Mutations in an antibody Fv directed at the endoribonuclease YbeY

The target was YbeY, a bacterial endoribonuclease involved in the maturation of ribosomal RNA. The site addressed by the antibody lay in the C-terminal half of the protein, where a short loop and nearby helices presented a surface rich in charged side chains.

Target sequence: MKLVIQNVSGQRLPGKTSAILNKIFNKFFSKKLKEITVRFVSDRQMIELNGQFKNKKYSTDVLAFDSGDIAVCIDAAKRQCRELKHSLRRELLHLAVHGLLHIEGMSDDTEKKRELMNIKTEKLLDASASR

Starting Fv, heavy-chain (VH) and light-chain (VL) variable domains: VH: EVQLVQSGAEVKKPGASVKVSCKASGYIFTGHYMYWVRQAPGQGLEWIGEINVEDLKTNFNEKFKSRATLTVDTSTSTAYLELSSLRSEDTAVYYCARLSFKAYWGQGTLVTVSS VL: DIQMTQSPSSLSASVGDRVTITCKASQNVDSWLAWFQQKPGKAPKGLIRSATILESGVPSRFSGSGSGTDFTLTISSLQPEDFATYYCQQAYNYPETFGQGTKVEIK

The two are predicted to dock like this:
Amino acid sequence: MKLVIQNVSGQRLPGKTSAILNKIFNKFFSKKLKEITVRFVSDRQMIELNGQFKNKKYSTDVLAFDSGDIAVCIDAAKRQCRELKHSLRRELLHLAVHGLLHIEGMSDDTEKKRELMNIKTEKLLDASASR
Amino acid sequence: EVQLVQSGAEVKKPGASVKVSCKASGYIFTGHYMYWVRQAPGQGLEWIGEINVEDLKTNFNEKFKSRATLTVDTSTSTAYLELSSLRSEDTAVYYCARLSFKAYWGQGTLVTVSS
Amino acid sequence: DIQMTQSPSSLSASVGDRVTITCKASQNVDSWLAWFQQKPGKAPKGLIRSATILESGVPSRFSGSGSGTDFTLTISSLQPEDFATYYCQQAYNYPETFGQGTKVEIK
């Protein structure tokens, strides 16, 4: 039950992003998930990943793989946090937790399942501030 | 539950200033933007500006930029809008809002500017 | 500034009718568009975010569609509690702007 966090994007993460993500993982996921890697990537890196594995030629916000690898696009998070009207740190954590929930077995292939995943993600983020 | 509770109605003379408060509860105050919107009587909604409570950066509608100040007090989870050099056309209901994922609005604060 | 134009400005409809409200942006706003409902004397209430995503707790008779410059809010079967004014809002560029509103009245 190990979380590895890597920032290969060439951009600085907001302070405490990794520490909070580790806290969330240890509190809510470490008994269910084994070796998980969360990698923060750029648009260019995400386009390459999406093209290689999804046959798409554009960036996306998060990709989660059955191998336990999660890629979170910092550039997408920067755009989305303005639209979503919350902090960049909160958006990065949201996308990473969304990836963790996918690997755990949740799906978002219907509107109701997507809303349940969003609700659970938000609850986990809010609970990480307690203690 | 998320709540945004605003200060009470105010009556001001032209040229005065007003400071409206918005006390937040039920969520992580520093994880979200706080928005300010106003609505003149019988009119639509007008965006005043926003503050990112994490880094304190602000963006304003240019119309208000020289007269409006957005601040926060994280120890009380309270946001403030101060609007100076008031004119009669500033008579409106002023709202604070947290708009991320699910929108939450304060109850509104009526500011009346009359001589 | 990006101007948001709603059509119609007002409408009357019967319970059970399908109601469609449009919002046109003067420039591309991608999917950075929200819809709000406001009843007289009340604060606005969020309905749709990101053009198409229904907020939690909003009845499924509400739906949003569109991207770029042309957006639609649809109420598939109007209910008595849907009597309100509806606003669209873009957050793509500063200043953020609202449409002028669409008043929905029940016959």

Residues were numbered sequentially along each chain, without an antibody numbering scheme. Every structure and every effect on binding described here came from computational prediction, and none was measured.

In the starting model, heavy-chain G31 and Y33 in CDR-H1 formed main-chain hydrogen bonds with target S87 and K85, respectively. Target K85 also lay against heavy-chain Y33, Y35 and S100 and formed a salt bridge with light-chain E96. Heavy-chain H32 contacted target H86 and R90, while heavy-chain I28, E54 and F101 met target A129, S87 and E122, respectively. Each design was compared with the parent sequence, meaning the best sequence found up to that point.

1. Light-chain W32F, in CDR-L1, was predicted to be severely damaging. The tryptophan had rested against target E83, whereas with phenylalanine the Fv could not be placed reliably on the target. Phenylalanine is aromatic but lacks the breadth and ring NH of an indole, either of which may have mattered beside this charged helix.

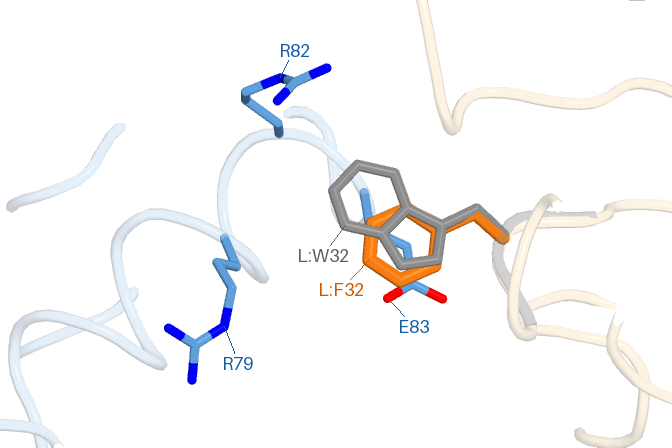
Light-chain W32F laid onto the earlier design's pose near target R79, R82 and E83, with the old side chain in gray, the new one in orange and target residues in blue. Dashes in these pictures mark polar contacts in a single prediction; a bond that most other predictions lack is treated as absent in the text.

2. For heavy-chain Y33H, the predicted effect was strongly negative. Besides its main-chain hydrogen bond to target K85, the tyrosine had laid its side chain against K85 and H86. The histidine design yielded no dependable model of the complex, suggesting that a smaller, more polar ring could not substitute along the target loop.

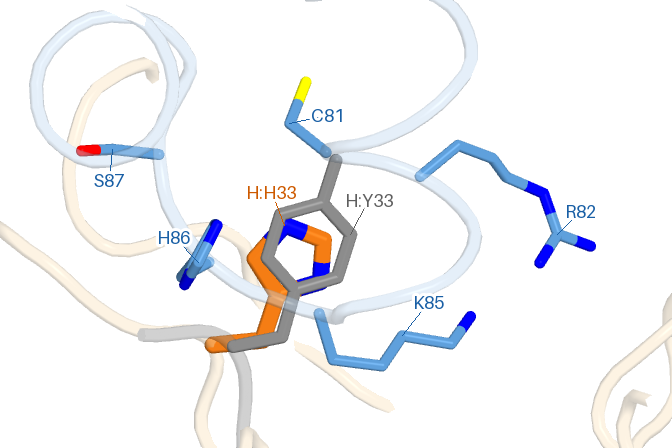
Heavy-chain Y33H with target C81, R82, K85, H86 and S87.

3. The light-chain framework mutation R49Y was predicted to be highly damaging. The arginine had made no consistent contact with the target, yet its replacement left the binding orientation uncertain. The contacts did not explain this result, although removing a positive charge near target E115 may have contributed.

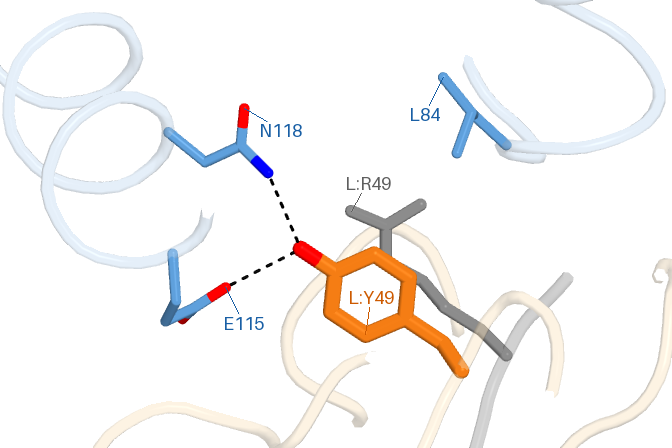
Light-chain R49Y with target L84, E115 and N118.

4. Light-chain Y92R, in CDR-L3, was predicted to be advantageous. The tyrosine had no stable partner on the target, whereas the arginine hydrogen-bonded through its main chain to target R82, and heavy-chain Y35 gained a hydrogen bond to target K85. The mutation also brought two positive charges together, which is normally unfavorable. The benefit may therefore have come from a better seating of the loop rather than from the charge. This design became the parent sequence.

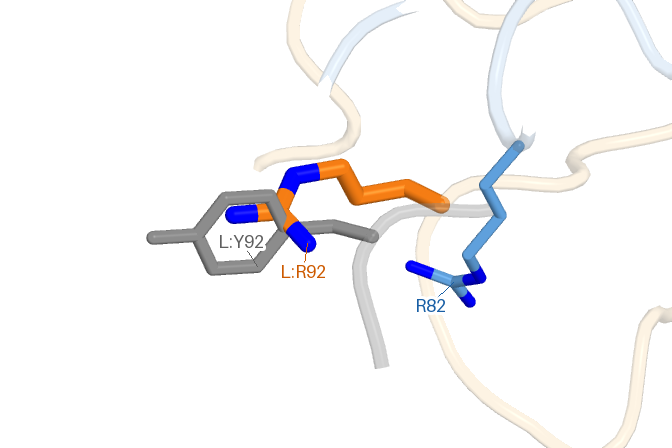
Light-chain Y92R with target R82.

5. Heavy-chain Y33T had a large negative predicted effect. In place of the tyrosine's contacts with target K85 and H86, there was no well-defined complex. Threonine retains a hydroxyl, but its short, branched side chain probably could not cover the same stretch of loop.

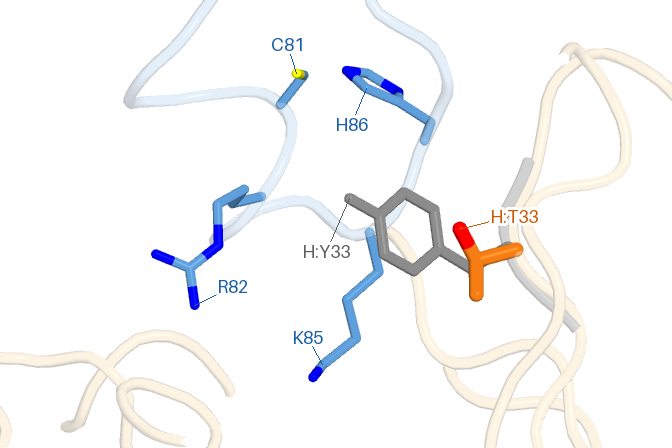
Heavy-chain Y33T with target C81, R82, K85 and H86.

6. In CDR-H3, heavy-chain L99G was predicted to be very damaging. The leucine had only grazed target K85, and the glycine made similarly marginal contact with L84 and K85. Larger changes occurred elsewhere: heavy-chain E50 came to lie against target K85, but the hydrogen bonds from heavy-chain Y35 to K85 and from heavy-chain E54 to target S87 disappeared, as did a contact between heavy-chain F101 and target H94. The leucine thus appeared to hold neighboring residues in position, a role that flexible glycine would fill poorly.

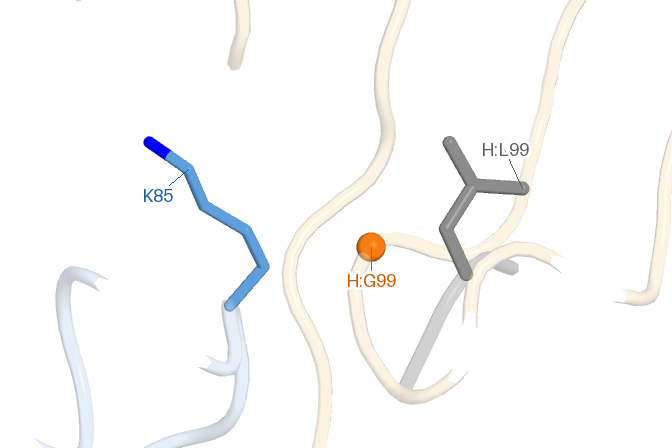
Heavy-chain L99G with target K85.

7. The predicted effect of heavy-chain S100P, also in CDR-H3, was strongly negative. Serine had sat against target K85, and with proline no trustworthy binding arrangement emerged. Proline restricts the backbone and removes both the amide hydrogen and the serine hydroxyl, so it may have fitted badly in this close approach to the target.

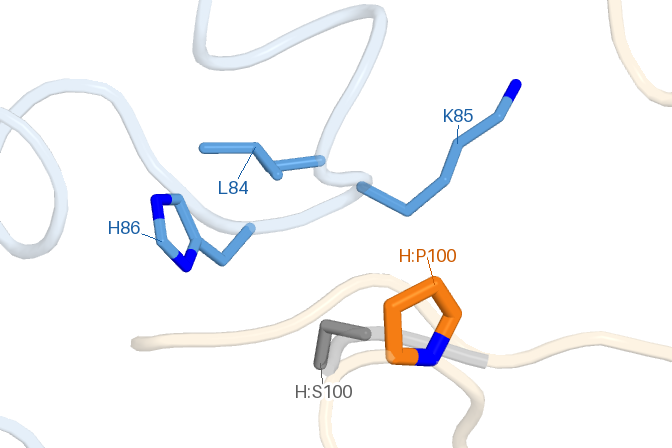
Heavy-chain S100P with target L84, K85 and H86.

8. Heavy-chain I28L, in CDR-H1, was predicted to be markedly damaging despite its conservative chemistry. Both isomers contacted target A129, and the leucine design even gained a hydrogen bond from heavy-chain S100 to the main chain of target K85. These contacts did not account for the outcome. A preference for β-branching in the loop was one possible explanation.

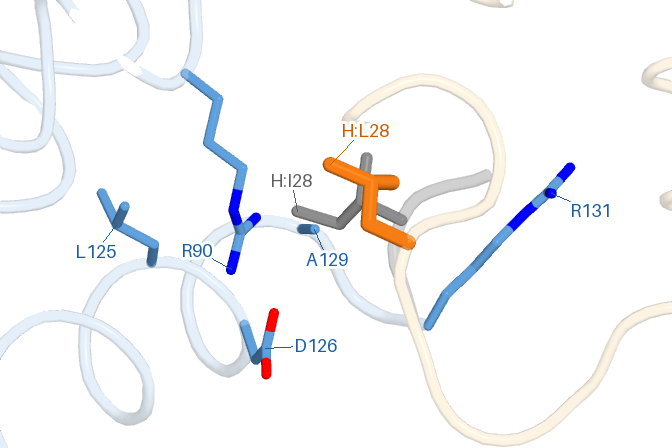
Heavy-chain I28L with target R90, L125, D126, A129 and R131.

9. Light-chain R49N gave a large negative predicted effect. In the current parent sequence, this framework arginine formed a salt bridge with target E115; with asparagine, the Fv had no reliable placement. Neutral replacements both large and small had now fared poorly, consistent with a need for a long, positively charged side chain, although the salt bridge had not been a steady feature of the starting model.

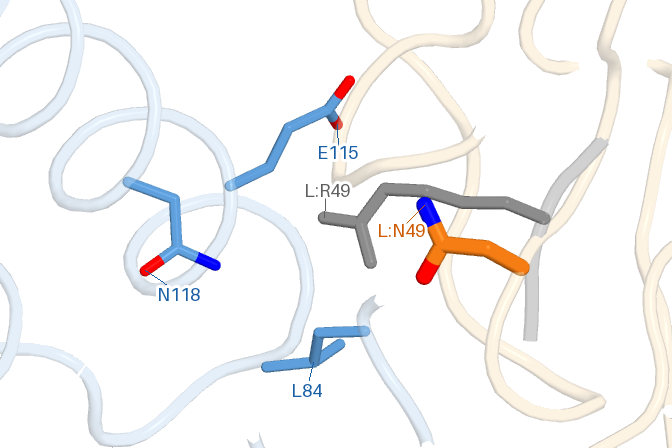
Light-chain R49N with target L84, E115 and N118.

10. Light-chain S56I, in CDR-L2, was predicted to be tolerated, with essentially no change. Serine had made no persistent target contact, while isoleucine reached target I119. The pairing was chemically reasonable but perhaps too peripheral to matter, and the mutation was not carried forward.

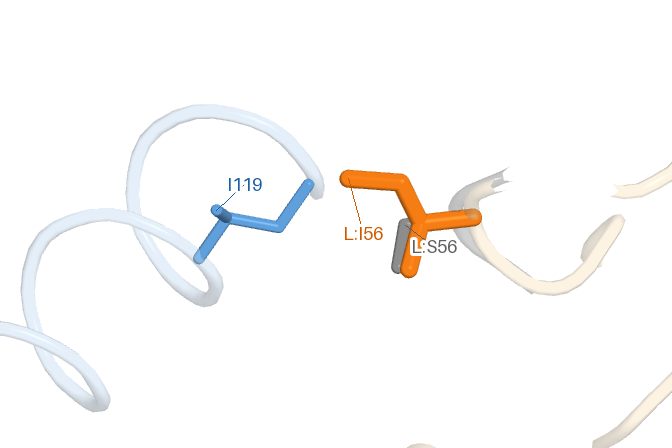
Light-chain S56I with target I119.

11. For heavy-chain G31D, in CDR-H1, the predicted effect was positive. Aspartate preserved the glycine's main-chain hydrogen bond with target S87, lay against target R90 and formed salt bridges with both R89 and R90. Heavy-chain T30 also gained a hydrogen bond to R89. A carboxylate suited these adjacent arginines and apparently outweighed the loss of the heavy-chain E54 hydrogen bond to target S87 and of a heavy-chain F101 contact with target L84. G31D joined light-chain Y92R in the parent sequence.

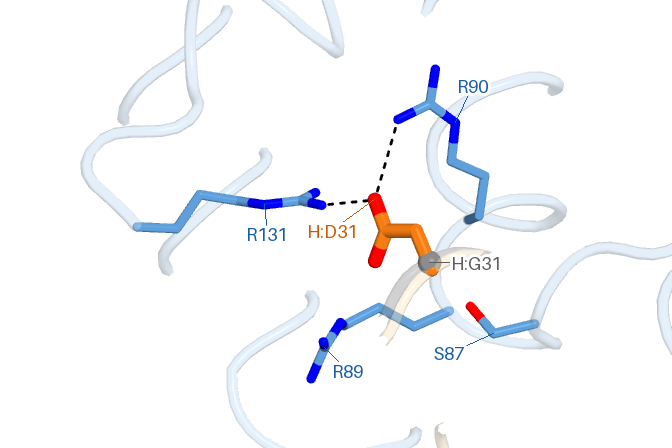
Heavy-chain G31D with target S87, R89, R90 and R131.

12. Heavy-chain S100Y was predicted to be damaging. Whereas serine had contacted target K85, tyrosine lay against the flanking L84 and H86, and the hydrogen bond between heavy-chain T30 and target R89 was lost. The bulky ring may have shifted the fit of the loop. Together with the proline result, this suggested that the position suited a small residue with an unconstrained backbone.

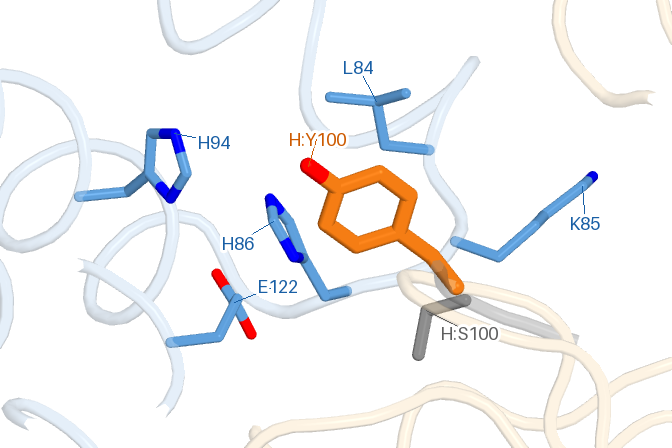
Heavy-chain S100Y with target L84, K85, H86, H94 and E122.

13. Heavy-chain Y33N produced a negative predicted effect. Asparagine kept the main-chain hydrogen bond and side-chain contact with target K85 but lost the tyrosine's contact with H86. The penalty was milder than for histidine or threonine, although those had been tested in earlier parent sequences. All these replacements were smaller than tyrosine, which pointed to the value of a large ring spanning both target residues.

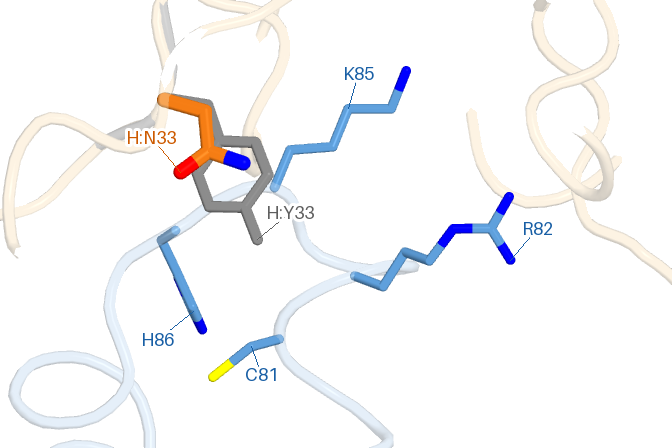
Heavy-chain Y33N with target C81, R82, K85 and H86.

14. Light-chain A91S, in CDR-L3, was predicted to be advantageous and was retained. Alanine had brushed target R82 and K85, and serine brushed only K85. A small hydroxyl may have suited these polar surroundings, but no new hydrogen bond to the target appeared, and the contacts left the gain unexplained.

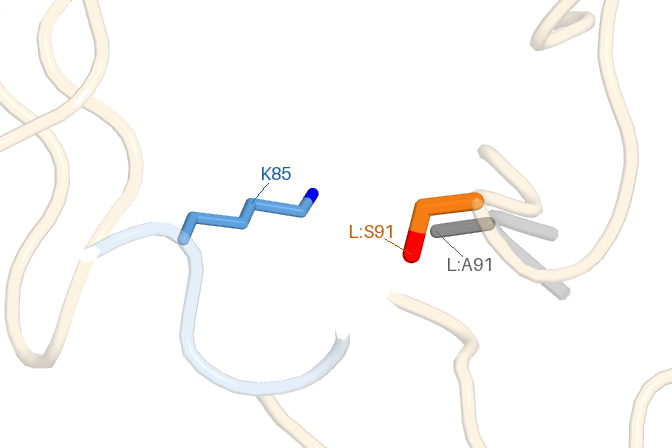
Light-chain A91S with target K85.

The best design overall combined heavy-chain G31D with light-chain A91S/Y92R. It was predicted to bind far better than the starting Fv, and its interface was modeled with confidence.

Final sequence: VH: EVQLVQSGAEVKKPGASVKVSCKASGYIFTDHYMYWVRQAPGQGLEWIGEINVEDLKTNFNEKFKSRATLTVDTSTSTAYLELSSLRSEDTAVYYCARLSFKAYWGQGTLVTVSS VL: DIQMTQSPSSLSASVGDRVTITCKASQNVDSWLAWFQQKPGKAPKGLIRSATILESGVPSRFSGSGSGTDFTLTISSLQPEDFATYYCQQSRNYPETFGQGTKVEIK

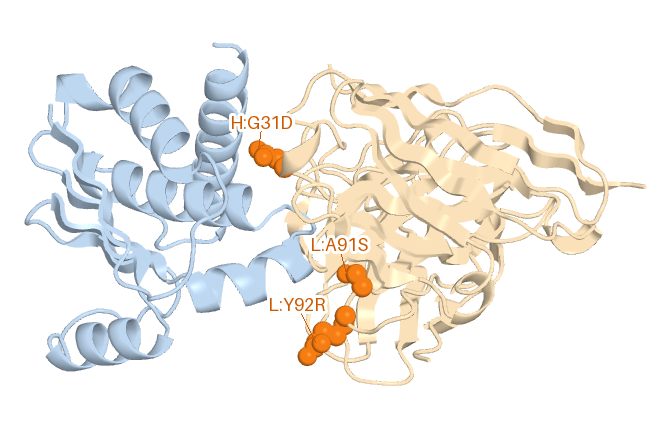
The whole final complex, with the target in pale blue, the binder in pale orange and the side chains that differ from the start as orange spheres.

For this target, the predictions favored a binder that gripped the K85–S87 loop through main-chain hydrogen bonds from heavy-chain positions 31 and 33. Around target K85, they favored tyrosine at heavy-chain 33, small serine at heavy-chain 100 and a supporting leucine at heavy-chain 99. Complementary charges flanked this center, with heavy-chain D31 facing target R89 and R90 and light-chain R49 facing target E115. Light-chain W32 covered target R82 and E83, and heavy-chain I28 met target A129. Heavy-chain Y35 against target K85 and heavy-chain F101 against target N118, I119 and E122 also belonged to the final interface, but were never varied. Serine and arginine were preferred at light-chain 91 and 92, possibly for indirect reasons, since neither was a main contact in the final model.

The predictions disfavored smaller residues at heavy-chain 33 or light-chain 32, neutral residues at light-chain 49, glycine at heavy-chain 99, proline or a bulky ring at heavy-chain 100, and even leucine at heavy-chain 28. Added hydrophobic contact at light-chain 56 brought no predicted benefit.